A loop phenylalanine, accompanied by three arginines, distinguished the binding site on the target, a DUF371 domain-containing protein from Nitrososphaerota. Variants of a 90-residue minibinder were each compared with the best design up to that point, termed the reference. All structures and effects were computed, and none was confirmed by experiment.

Target sequence: MLTEEIQFCGHKNIRSLHTRTIEITKDPNLTLNGDCIIGVSATKSCSDLTSAMKNKIRRNRSIVEIDLIVEPFSIKIHGIGNDNLLLTHLHDIVLRKSNFICDRTLCLSCNVSAIQIPRKMIDLLKDPSKQGLLVIGVE

Starting binder sequence: NEAERRFDEAVAEIERQKARFAANPQVVDLLEELIDEVRRIEQRAGQGGSPPAFGRELLTLLNQYAQQFPVLRAAIEPVKRVVRRAFLGQ

Predicted complex (target, then binder):
């Protein structure tokens, strides 16, 4: 299994109420309208993923396993890769329950969206000094 | 402000299309996702940028939805017209 880690920061405006997606972004700013965003100031975007990781995700039916870690809690998220995924966005990473593909889309058919992340983890992420980790794994 | 009004016009048209297709839950769900994507672009617009650049980004988004979900084509055309008018002066 190939893995890649992305660190991100909390933000006071994180709500994590979006029913369809989960997003992290390199952007440090977040308004209350960003219901999908769970992390800001991320260390990597879609474009920053290694070529090896991008190649594995760009395979139809590849299983993308994602560990979201906000110490002391963690959850596992599962999604599907696709050979049409672009993985080119300079700032964002979006996990989608749907099958919509754009340059921000990391994976499709995810089993979890922002609203389903345990509130205890989201409450920790409302502190800007808190850090979280997204660990992407693909066979 | 004027940027906020432009984005509100695009979302208002998507809301009208949601009403037009209210009997089709698949179309409504996809149009709700589209609104979320439009608002995500608006969040970035608050950090700078030009109306024509965001208009082109919105048109790219709309075309991607119509291409990937043909059931949306009829709903998306009026939205594209609003985006062209509000952001591109067309």
């Amino acid at each position: 299994m190939l893995t890649e880690e992305i660190q991100f920061c909390g933000h006071k405006n994180i709500r994590s109420l979006h029913t369809r997606t989960i997003e992290i972004t390199k952007d440090p700013n977040l308004t209350l309208n960003g219901d999908c965003i769970i992390g800001v100031s991320a260390t990597k975007s879609c474009s920053d993923l290694t070529s090896a990781m991008k190649n594995k995700i760009r395979r139809n039916r590849s299983i993308v396993e994602i560990d979201l870690i906000v110490e002391p809690f963690s959850i596992k998220i599962h999604g599907i890769g696709n050979d049409n995924l672009l993985l080119t966005h300079l700032h964002d990473i979006v996990l989608r329950k749907s099958n919509f593909i754009c340059d921000r889309t990391l994976c499709l058919s995810c089993n979890v969206s922002a609203i389903q992340i345990p509130r205890k983890m989201i409450d920790l992420l409302k502190d800007p000094s808190k850090q979280g980790l997204l660990v992407i794994g693909v066979e | 402000n004027e940027a906020e009004r432009r984005f509100d016009e695009a979302v208002a048209e998507i809301e009208r299309q949601k009403a037009r297709f209210a009997a089709n839950p698949q179309v409504v769900d996809l149009l709700e996702e589209l609104i979320d994507e439009v608002r995500r672009i608006e969040q970035r617009a608050g950090q700078g940028g030009s109306p024509p650049a965001f208009g082109r980004e919105l048109l790219t988004l709309l075309n991607q939805y119509a291409q990937q979900f043909p059931v949306l084509r009829a709903a998306i055309e009026p939205v594209k017209r609003v985006v062209r008018r509000a952001f591109l002066g067309q």

In the starting design, the first reference, binder helix 2 presented D29, E32 and D36 to target R20, E33 to target R96, and E37 to target R96 and R104. Binder R40 paired with target E23 and D92. Binder L61, Q64, Y65 and Q68 in helix 3, with F69 in the following loop, gathered around target F100.

It would seem that R40Y with F69L left predicted affinity much lower. Binder Y40 exchanged the arginine's salt bridges for hydrogen bonds to target H89 and D92 and packing against target R104, while the smaller L69 scarcely reached target F100. Either replacement could have contributed.

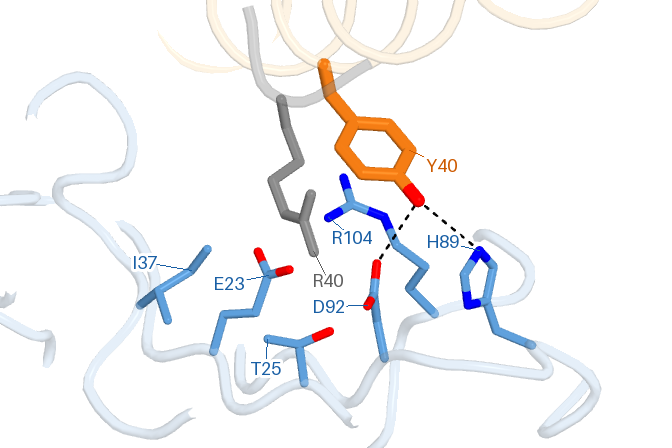
R40Y beside target E23, H89, D92 and R104, with the old side chain gray, the new one orange and target residues blue. Dashes in these pictures mark polar contacts in a single prediction; only those that persist from model to model count as bonds in the text.

Computationally, the candidate carrying R40K and L61F bound far less favorably than the reference. Lysine kept the charge but lost the salt bridges to target E23 and D92, hydrogen bonding to target T21 near the similarly charged R96. Binder F61 still met target F100, but Q64 no longer did, and binder D29 lost its salt bridge.

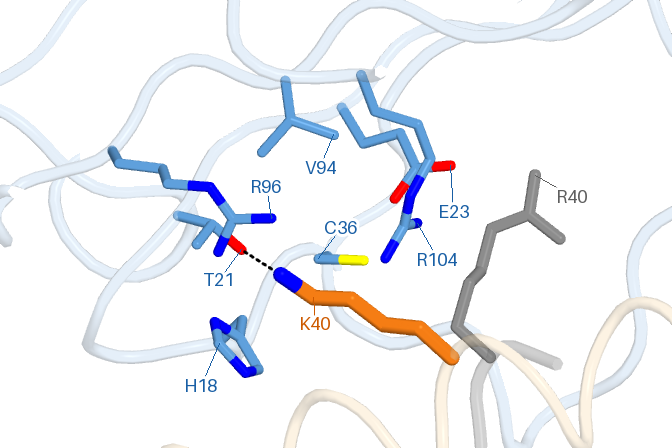
R40K with target T21, E23, C36 and R96.

Carrying E32G and R40Y, the binder was predicted to attach more firmly, and it became the reference. Glycine gave up a salt bridge to target R20, Y40 hydrogen bonded to target D92 and lay against R104, and binder F69 gained contact with target N99. The contrast with the first candidate suggested that E32G helped, that F69L had hurt, or both.

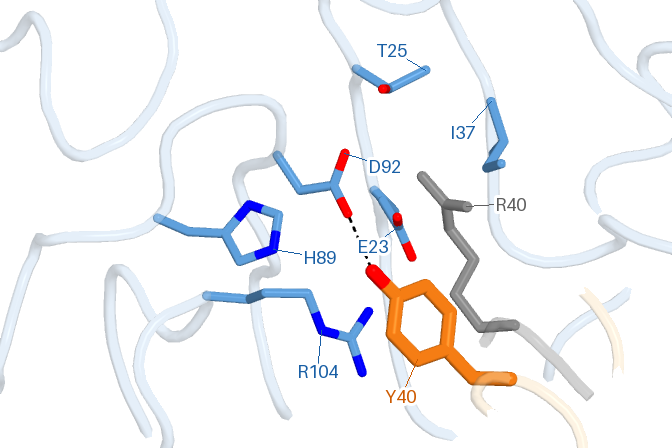
R40Y among target E23, D92 and R104.

E33N with Y65F appeared to leave modelled affinity far lower. Binder N33 hydrogen bonded to target R96 and S98 but, being neutral, could not keep the salt bridge to R96, a plausible cost. Binder F65 still rested on target F100, although Q64 lost that contact and binder F69 parted from target N99.

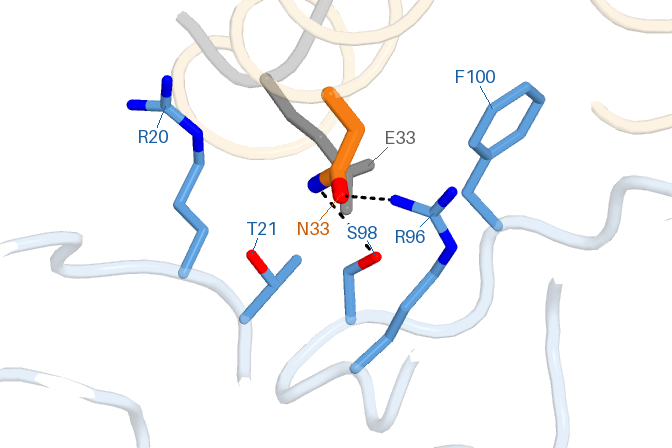
E33N with target R20, R96, S98 and F100.

In the computation, the candidate with Y65K and Q68M compared very poorly with the reference. Both original residues had packed against target F100, and Q68 had also hydrogen bonded to the backbone of target I101. No reliable pose emerged, so disruption of this nonpolar patch remained an inference.

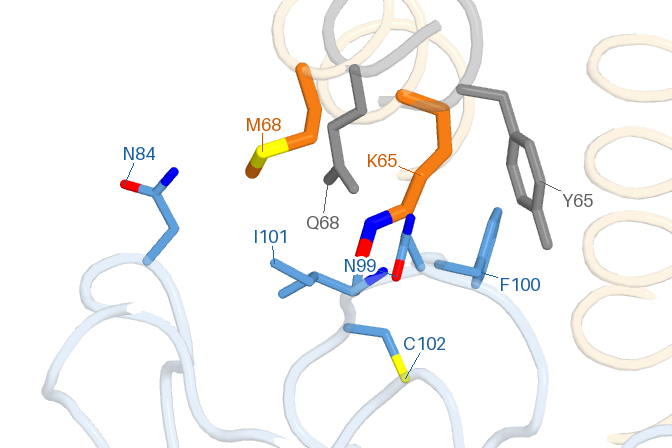
Y65K and Q68M near target N99, F100 and I101.

With E37A and Q68L, the binder was expected to hold much less firmly. Alanine could not reproduce the salt bridges to target R96 and R104, nor could the leucine side chain hydrogen bond to target I101. The complex was too uncertain for new contacts to be assigned.

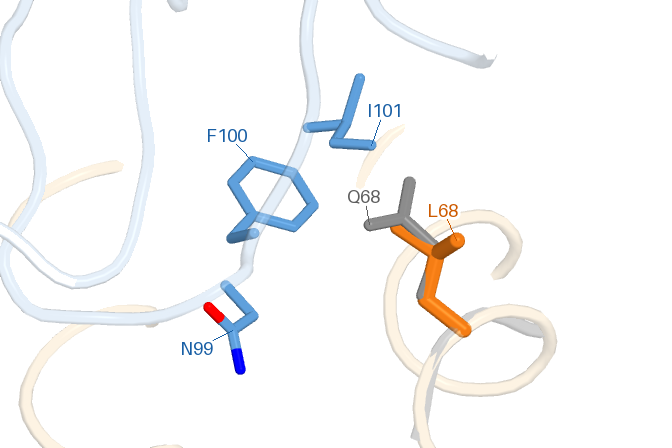
Q68L laid onto the reference pose, beside target N99, F100 and I101.

E37F with Q64R seemed to lower predicted affinity sharply. An uncharged ring replaced the carboxylate between target R96 and R104, and a positive residue replaced a glutamine lying on target F100. Both may have suited this basic surface poorly, but the binder could not be placed with confidence.

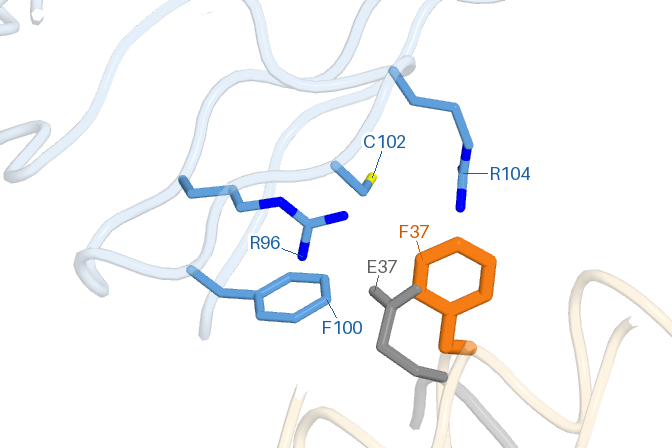
E37F with target R96, F100 and R104.

Computed binding for the candidate carrying E37Q and Y40R was far less favorable. Binder R40 regained its salt bridges to target E23 and D92, whereas Q37 offered only a hydrogen bond to target R104 in place of salt bridges to R96 and R104. Since glutamine closely matches glutamate in size, lost charge was a likely cause.

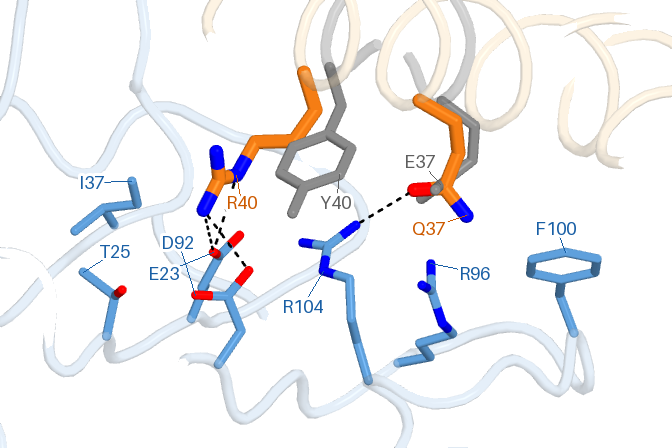
E37Q and Y40R with target E23, D92, R96 and R104.

Bearing D29G and Y40W, the binder was predicted to attach much more weakly. Glycine removed a salt bridge to target R20, and tryptophan stayed against target R104 without the tyrosine's hydrogen bond to D92. The effects of these polar losses could not be separated.

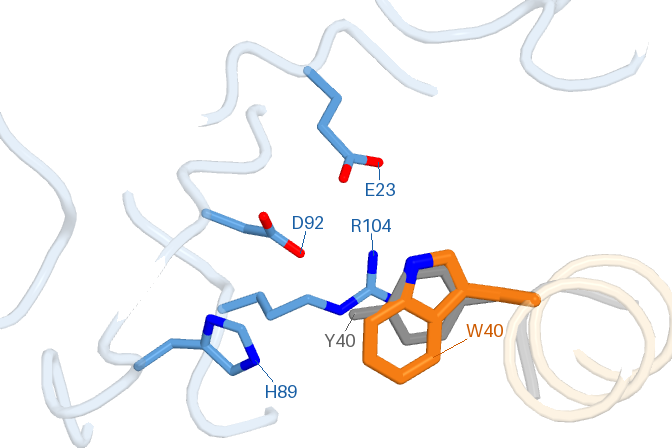
Y40W beside target H89, D92 and R104.

E37Y with Q68L apparently left computed affinity far below that of the reference. No dependable pose was obtained. As with E37A and Q68L, the pair removed both the charge facing target R96 and R104 and the amide bonded to target I101, and a larger side chain did not seem to compensate.

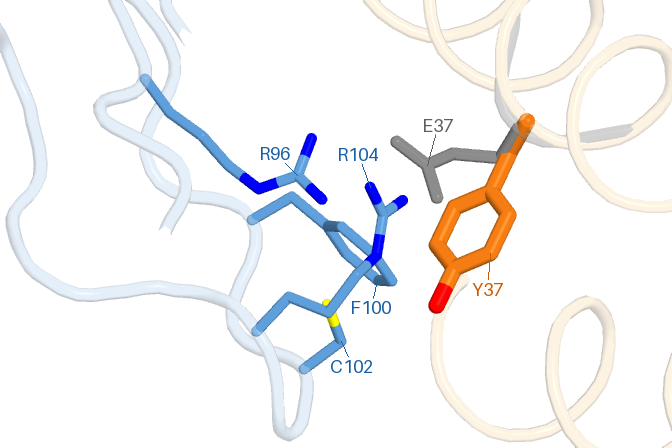
E37Y superimposed on the reference pose, near target R96, F100 and R104.

Computationally, the candidate with D36G and Y40R bound more favorably, and both replacements were carried forward. Glycine surrendered the aspartate's bonds to target H18 and R20, while binder R40 bridged to target E23 and D92 and hydrogen bonded to T25. Binder D29, E33 and Q43 gained contacts with target R20, T21 and N29, respectively, perhaps because glycine let helix 2 settle closer. The result also pointed to E37Q as the liability in the earlier Y40R candidate.

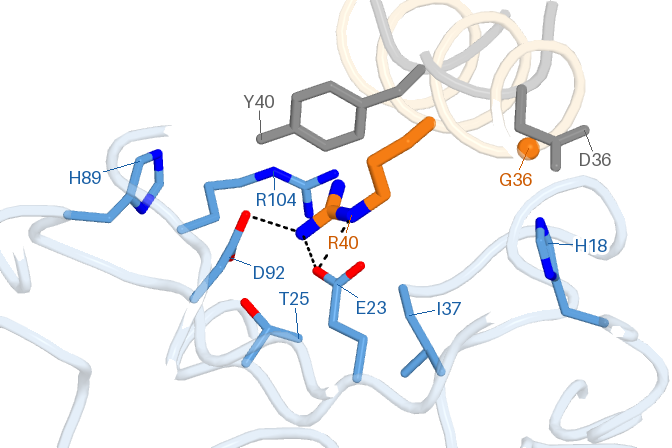
D36G and Y40R with target H18, E23, T25 and D92.

Carrying E33F and L61F, the binder was modelled as attaching far less firmly. Binder E33 had engaged target R96 and S98 through polar bonds unavailable to phenylalanine, and L61 had lain against target F100. Without a trustworthy pose, lost charge could not be distinguished from added bulk.

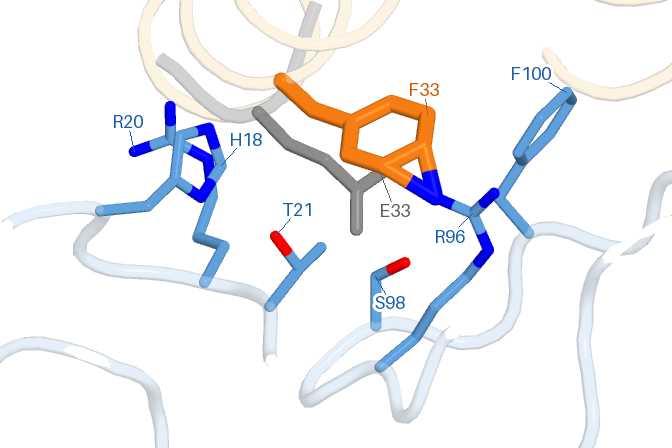
E33F among target R20, T21, R96 and S98.

It would seem that E37D with G46Q left predicted affinity higher, and this candidate became the reference. The shorter D37 kept the salt bridges to target R96 and R104, while binder position 46, previously without a steady partner, only grazed target T31. Binder D29 and G32 gained backbone hydrogen bonds to target R20 and H18, respectively, and binder E33 a salt bridge to target R20, although binder R40 left target I37. A closer fit around aspartate was plausible, but neither replacement was tested alone.

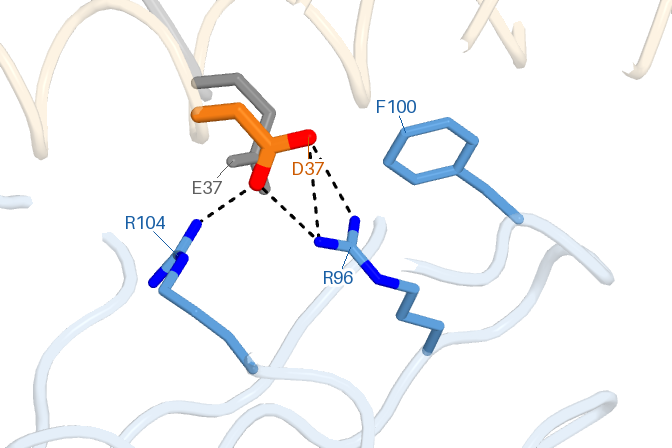
E37D with target R96, F100 and R104.

By computation, the candidate carrying E33R and D37L bound much less favorably. The replacements removed the acids paired with target R20, R96 and R104 and introduced a positive charge. Repulsion was a reasonable inference, though the binding geometry was unresolved.

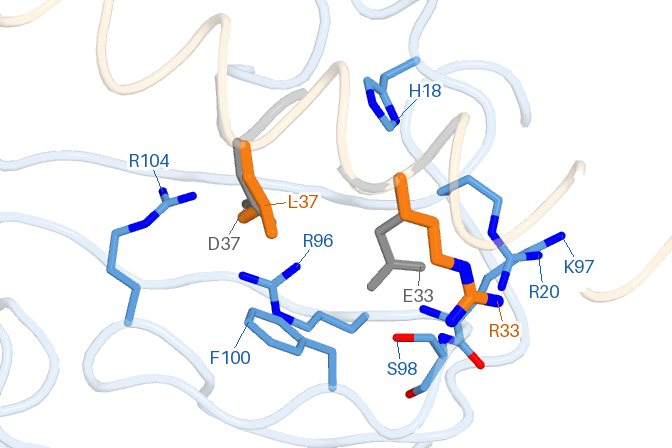
E33R and D37L laid onto the reference pose, with target R20, R96 and R104.

With E33Y and Q64R, the binder was expected to attach far more loosely. Tyrosine could not supply the glutamate's salt bridges to target R20 and R96, and arginine brought charge to a position that had touched target F100. The new contacts could not be established.

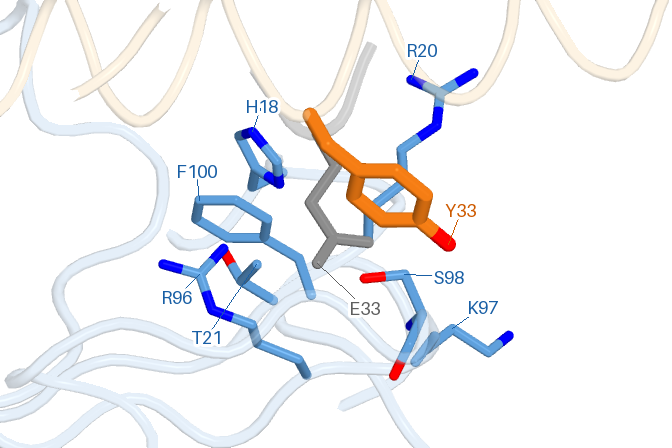
E33Y near target R20, R96 and S98.

E33N with Q43K appeared to reduce modelled affinity greatly. Binder K43 traded contacts with target N29 and L30 for salt bridges to target E23, D27 and D92, but N33 kept only hydrogen bonds to target R96 and S98, and binder D37 lost its bridge to target R104. The new ion pairs seemingly did not offset those lost at the arginines.

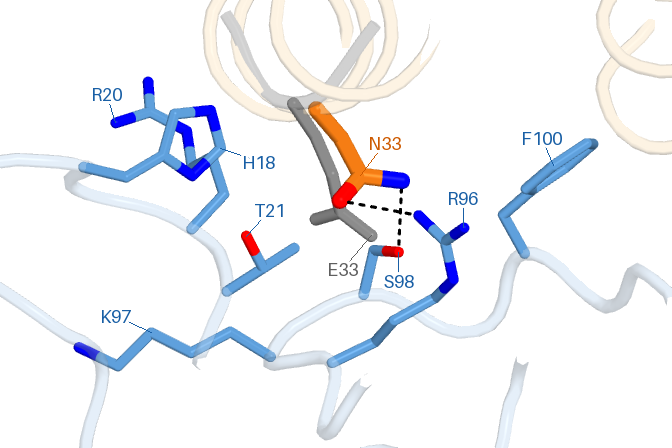
E33N beside target R20, T21, R96 and S98.

Carrying E33M and R40E, the binder was predicted to hold much less firmly. Methionine removed the charge facing target R20 and R96, while glutamate reversed the charge that had paired with target E23, D27 and D92. Both changes plausibly spoiled the electrostatic match, though no reliable pose was available to show it.

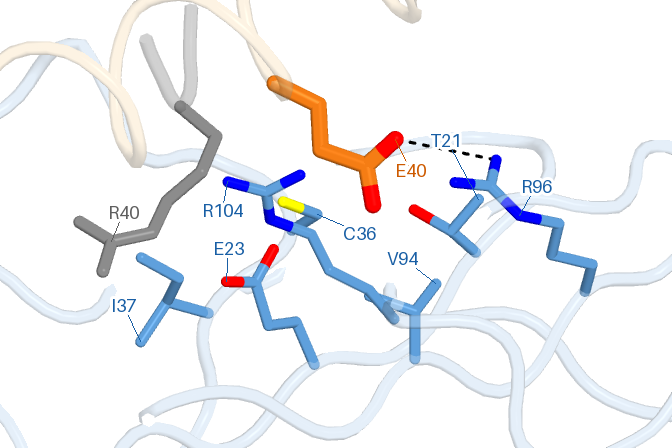
R40E with target E23, I37, R96 and R104.

The best design overall carried E32G, D36G, E37D and G46Q, with arginine at position 40 as at the start, and its predicted binding was far better than that of the starting design.

Final binder sequence: NEAERRFDEAVAEIERQKARFAANPQVVDLLGELIGDVRRIEQRAQQGGSPPAFGRELLTLLNQYAQQFPVLRAAIEPVKRVVRRAFLGQ

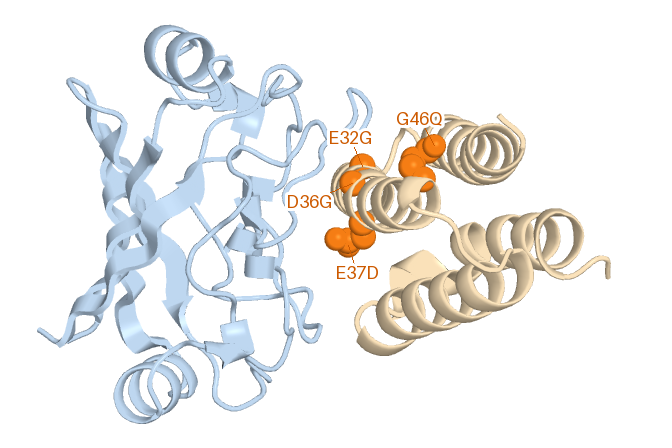
The final complex, with the target pale blue, the binder pale orange and side chains differing from the start as orange spheres.

The predictions favored a binder whose helix 2 matched the target's charges. Binder E33 served target R20, R96 and S98, supported by binder D29 at target R20, while an acid at position 37, aspartate in the best design, bridged target R96 and R104. Arginine at binder position 40 suited target E23, D27 and D92, although tyrosine also appeared in an improved candidate. Glycines at binder positions 32 and 36 accompanied gains and made backbone hydrogen bonds to target H18. Binder L61, Q64, Y65, Q68 and F69 supplied the packing around target F100, with Q68 also bonding to the backbone of target I101.

Because replacements always came in pairs, individual penalties remained uncertain. Nevertheless, the predictions argued against neutral or positive side chains at binder position 33, loss of the acid at 37, lysine, tryptophan or glutamate at 40, and the tested changes around target F100. They favored acids facing the target's arginines, minimal bulk beside its H18, and an intact cluster around its phenylalanine.